# A helical minibinder against replication protein RepB

The starting design is a 63-residue minibinder that lays two helices across a mostly helical face of the target, replication protein RepB from Bacillota (possibly a single domain of it). The structures and binding outcomes here all come from computation, and none has been measured.

Target: MEKKRTRNYATVVYPESAPADWIRLLQEQCVPALISPLHDKDLNTDGTPKKEHHHVMILFDGVKTSEQAQEVFSVIGGVGIEPIKCARAYARYLCHLDNPEKAQYDMENVISCSGADYQTMINLVTDKYNAIGEMIEFCLQNGVVSYAQLLLFAKENRNDWFRVLCDNGTVTMVQFLKSHYWEISKYGE

Starting binder: QSIYEEKFERLTEMLENGMSVRMFAKIIKVFREAAENDMSDEEFEREVEKAFAEAEAERAANQ

Below, positions up to 63 are the binder's, and higher numbers are the target's. In the binder's first helix, Y4 and F8 lean on Y129, T12 hydrogen-bonds to T172, and L15 rests against Q175 and F176. In its second helix, V21, F24 and I28 cover a largely hydrophobic stretch including F176, I136 and I132, while F31 and R32 meet Y129.

## The rim near N130 and the patch around F176

The first candidate, R32Q/E36K, is computed to be favorable. Q32 gives up the arginine's salt bridge to E137 and its contact with G133, but still packs against Y129 and hydrogen-bonds to N130. Position 36 is peripheral as either residue. The contacts don't explain the gain, though the salt bridge appears dispensable. This becomes the running best.

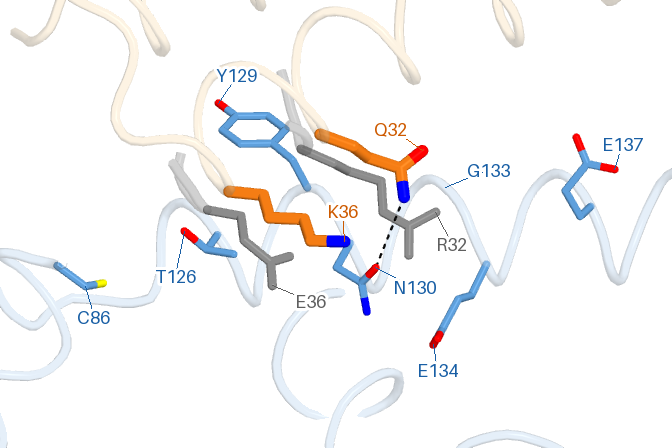
R32Q/E36K near target Y129, N130 and E137, with old side chains gray, new ones orange and target residues blue. Each close-up shows one of several predicted models, with close polar atoms joined by dashes; the description keeps to bonds found in a majority of the models.

With Y4M/V21E/Q32N, predicted affinity decreases sharply, and no reliable pose emerges. V21 normally nestles against F176, S179, H180 and E183, so a glutamate there might be both partly buried and repelled by E183. The substitutions at 4 and 32, both partners of Y129, could also contribute.

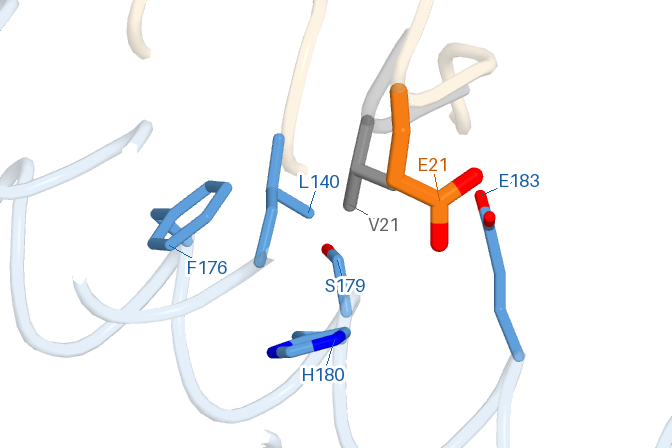
V21E overlaid on the earlier pose, beside target F176, H180 and E183.

F8L/F24M/K36E leaves predicted affinity about unchanged. L8 keeps Y129 and T172 but loses I132, while M24 keeps I136 and F176 but loses T172. T12 picks up Q175, and E36 stays peripheral. Nonaromatic hydrophobes seem tolerable in this combination, but the running best stays.

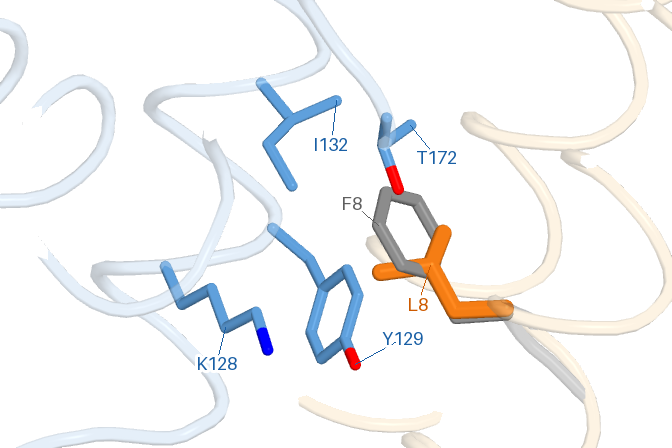
F8L with target Y129, I132 and T172, the old binder overlaid on the new pose.

F24V alone is expected to hurt. Valine still touches F176 but no longer reaches I136 or T172. Since methionine retained I136, this position probably needs enough length to span I136 and F176.

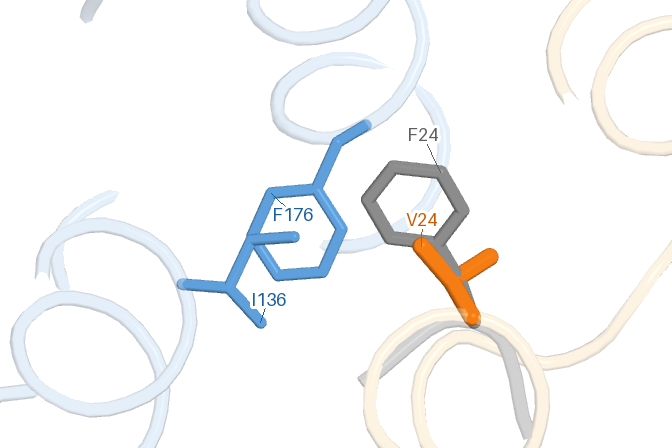
F24V with target I136 and F176, the old binder overlaid on the new pose.

For T12L/S20N/V21R, the predicted effect is strongly negative, and the binder has no convincing placement. Leucine lacks the hydroxyl that T12 offers T172, and arginine brings a long, charged chain to the valine's snug site. S20 only grazed E183, making it a less likely cause.

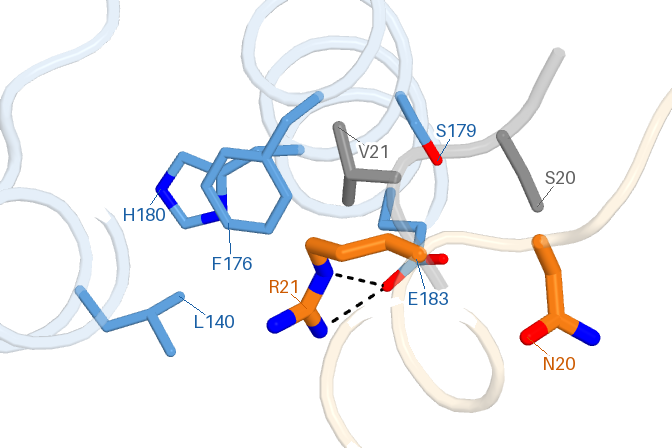
V21R and S20N near target F176, H180 and E183.

E16G/F31P is computed to be highly unfavorable, again without a dependable pose. It removes side chains that lie against Q175 and Y129. Glycine loosens helices and proline breaks their backbone hydrogen bonding, so the fold itself may suffer.

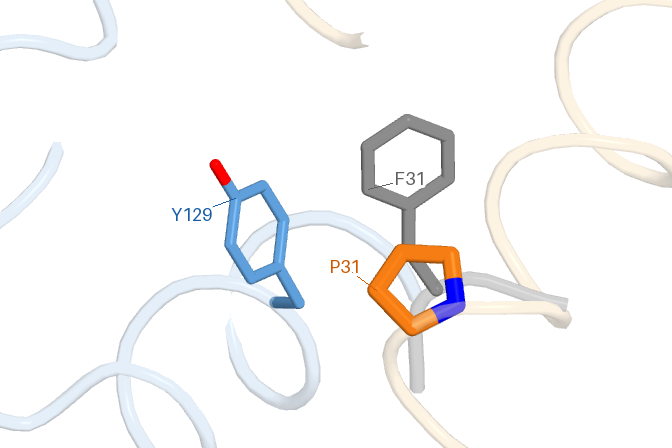
F31P overlaid on the earlier pose, next to target Y129.

Predicted affinity decreases steeply with L15D/K29R. The leucine packed against Q175 and F176, whereas aspartate merely brushes Q175 and S179. The T12–T172 hydrogen bond and E16–Q175 contact disappear too, and D38 moves near the like-charged D98. New salt bridges, R29–E137 and D38–R88, apparently cannot make up for these changes.

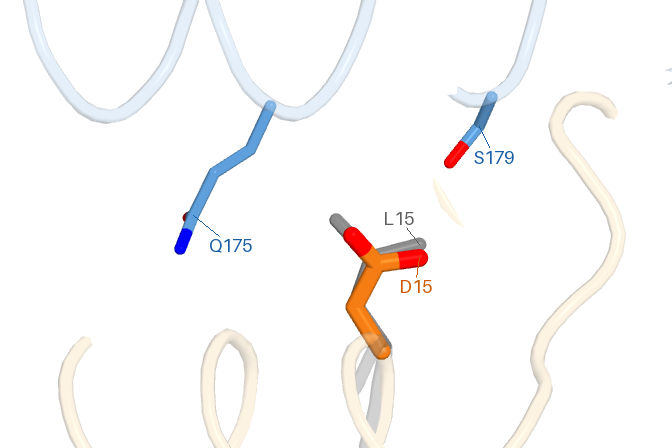
L15D with target Q175 and S179, the old binder overlaid on the new pose.

## The surface around K128 and T172

The single substitution F8Q is expected to help. Phenylalanine packed against Y129, I132 and T172. Glutamine still rests on Y129 and now hydrogen-bonds to K128, Y129, T172 and the backbone of N168. Nearby, Y4 gains a backbone hydrogen bond with Y129, T12 reaches Q175, and L15 reaches S179. The amide probably satisfies polar groups that neither phenylalanine nor leucine can. Q8 joins the running best.

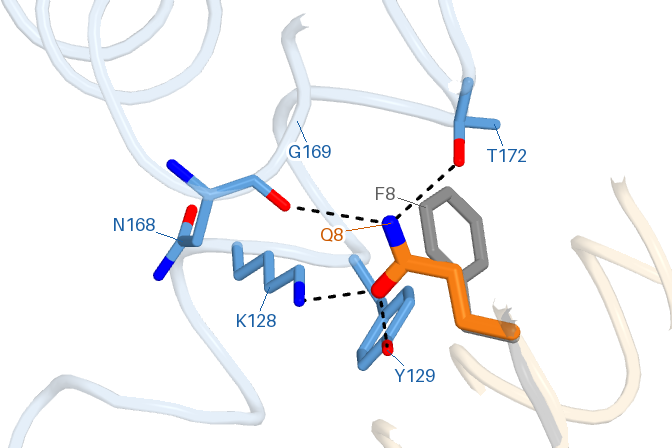
F8Q among target K128, Y129, N168 and T172, the old binder overlaid on the new pose.

Next comes E5D/R10Q/E16A, whose predicted effect is positive. E5 only skimmed K128 and Y129, but the shorter D5 forms a salt bridge with K128. A16 preserves the Q175 contact, position 10 has no steady target partner before or after, and D38 settles against C86. The salt bridge is a plausible cause, though it is not tested separately. All three substitutions carry forward.

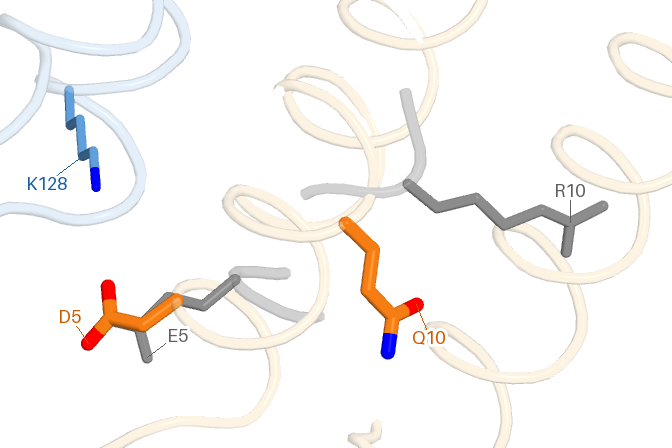
E5D and R10Q, with target K128.

## The ends of the second helix and the contacts with Q175

V21Y/A35H/N37Q is expected to hurt badly and yields no trustworthy pose. Rings replace small side chains at both ends of the helix's footprint: V21 against F176 and H180, and A35 against V125 and T126. Crowding at either is plausible. N37 had no consistent target contact.

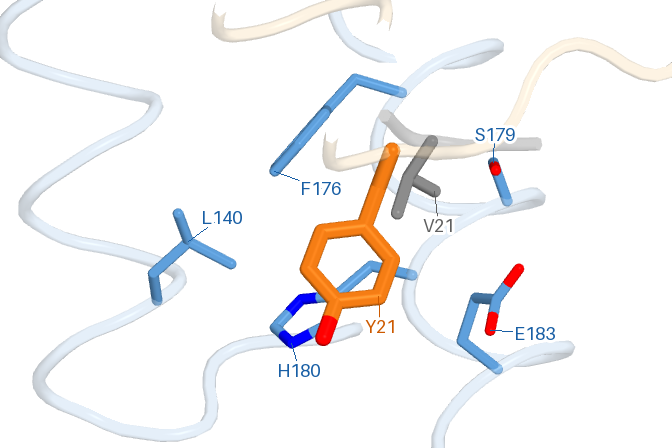
V21Y beside target F176, S179, H180 and E183.

L15T/V21K also brings a large decrease in predicted affinity, leaving the pose unresolved. Both original residues pack against F176 and S179. Threonine offers less nonpolar surface, and lysine introduces a charge that nearby E183 does not appear to rescue.

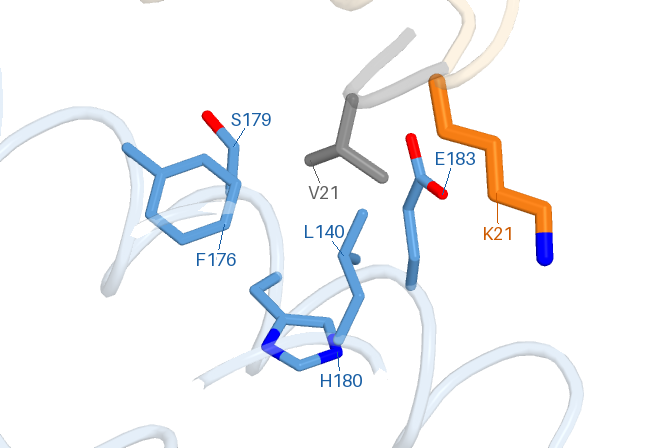
V21K overlaid on the earlier pose, near target F176 and E183.

The predicted effect of F31H/Q32M/D38G is heavily negative, with no credible pose. F31 and Q32 both lie against Y129; histidine makes one more polar, while methionine removes the other's amide beside N130. Glycine drops the side chain that met C86. Their separate effects are unknown.

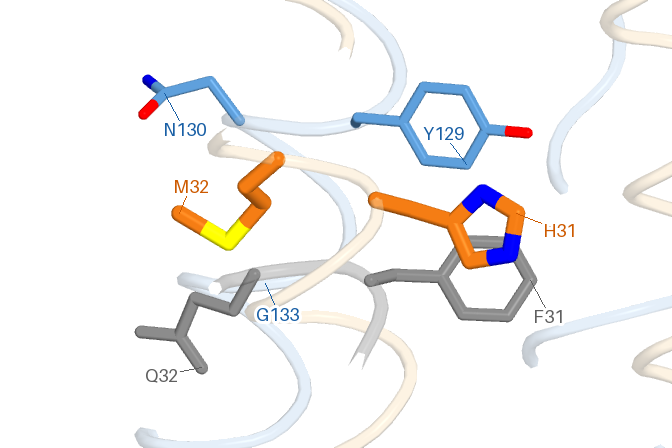
Q32M and F31H near target Y129, N130 and G133.

On its own, L15M is computed to be unfavorable. Methionine keeps Q175 and F176 but trades S179 for T172. Hydrophobicity alone seems insufficient here, and leucine's branched, less flexible shape may fit better.

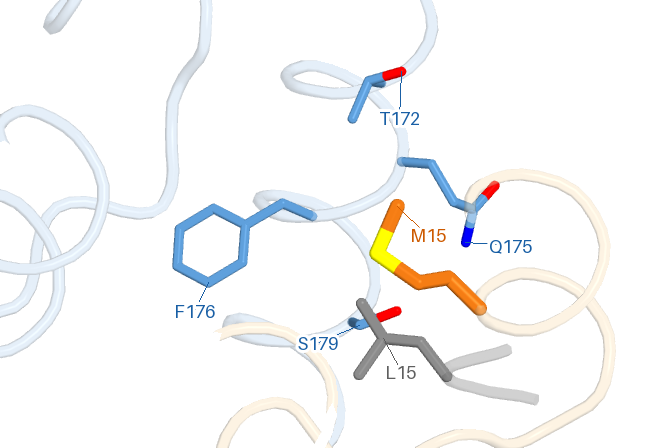
L15M among target T172, Q175, F176 and S179.

Predicted affinity decreases greatly for Y4W/F24Y/K29I. W4 keeps the contacts with V125 and Y129, and Y24 keeps I136 and F176 while hydrogen-bonding to T172. I29 loses a faint contact with E137, and D38 leaves C86. These modest shifts don't account for so large a drop, though burying a hydroxyl at 24 could be costly.

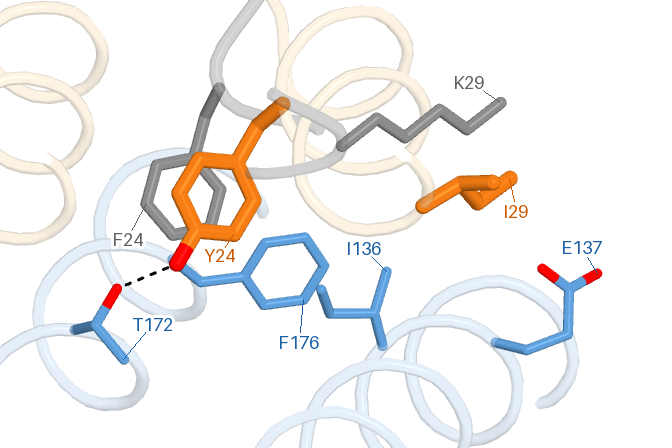
F24Y and K29I, with target I136, E137, T172 and F176.

T12L/A16V is expected to hurt considerably. L12 touches T172 but loses the threonine's hydrogen bond and its packing against V171 and Q175, while V16 hardly meets Q175. The D5–K128 salt bridge also goes, as do Q8's packing on Y129 and its bond to N168. The extra bulk may be displacing the first helix.

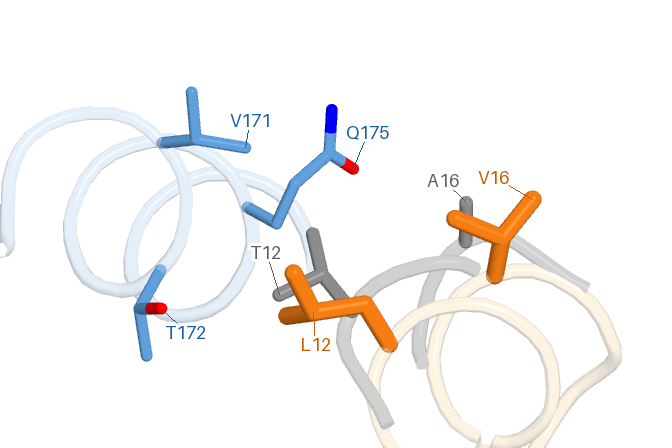
T12L and A16V beside target V171, T172 and Q175.

## The whole interface

The overall best carries E5D/F8Q/R10Q/E16A/R32Q/E36K. It has a confidently modelled interface and much higher predicted affinity than the starting design.

Final binder: QSIYDEKQEQLTEMLANGMSVRMFAKIIKVFQEAAKNDMSDEEFEREVEKAFAEAEAERAANQ

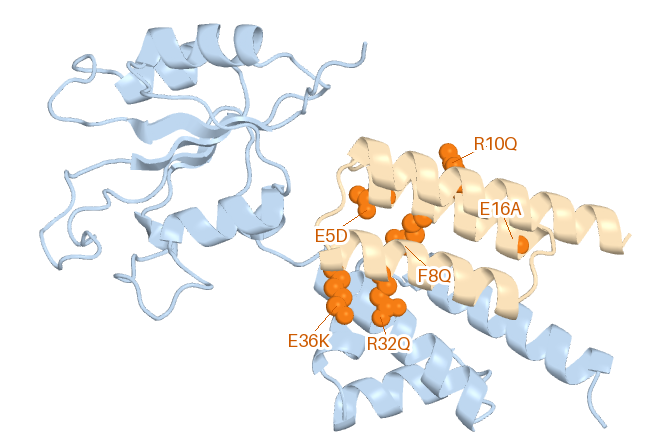
The final complex, with the target pale blue, the binder pale orange and side chains that differ from the start as orange spheres.

The predictions favor a polar stretch on the binder's first helix: glutamine at 8 among K128, Y129, N168 and T172, threonine at 12 bonding to T172, and probably aspartate at 5 facing K128. Around F176 and I136, they favor fitted hydrophobes, with leucine at 15, valine at 21 and a long nonpolar residue such as phenylalanine at 24. The best design also keeps I28 against I132 and I136, surrounds Y129 with Y4, F31 and Q32, and has alanines at 16 and 35.

The clearest things to avoid, each computed in isolation, are valine at 24 and methionine at 15. Combined substitutions also argue against charged or polar residues at 15, charge or bulk at 21, leucine at 12, and helix breakers. A salt bridge to E137 does not appear worth pursuing at the expense of the packing around F176.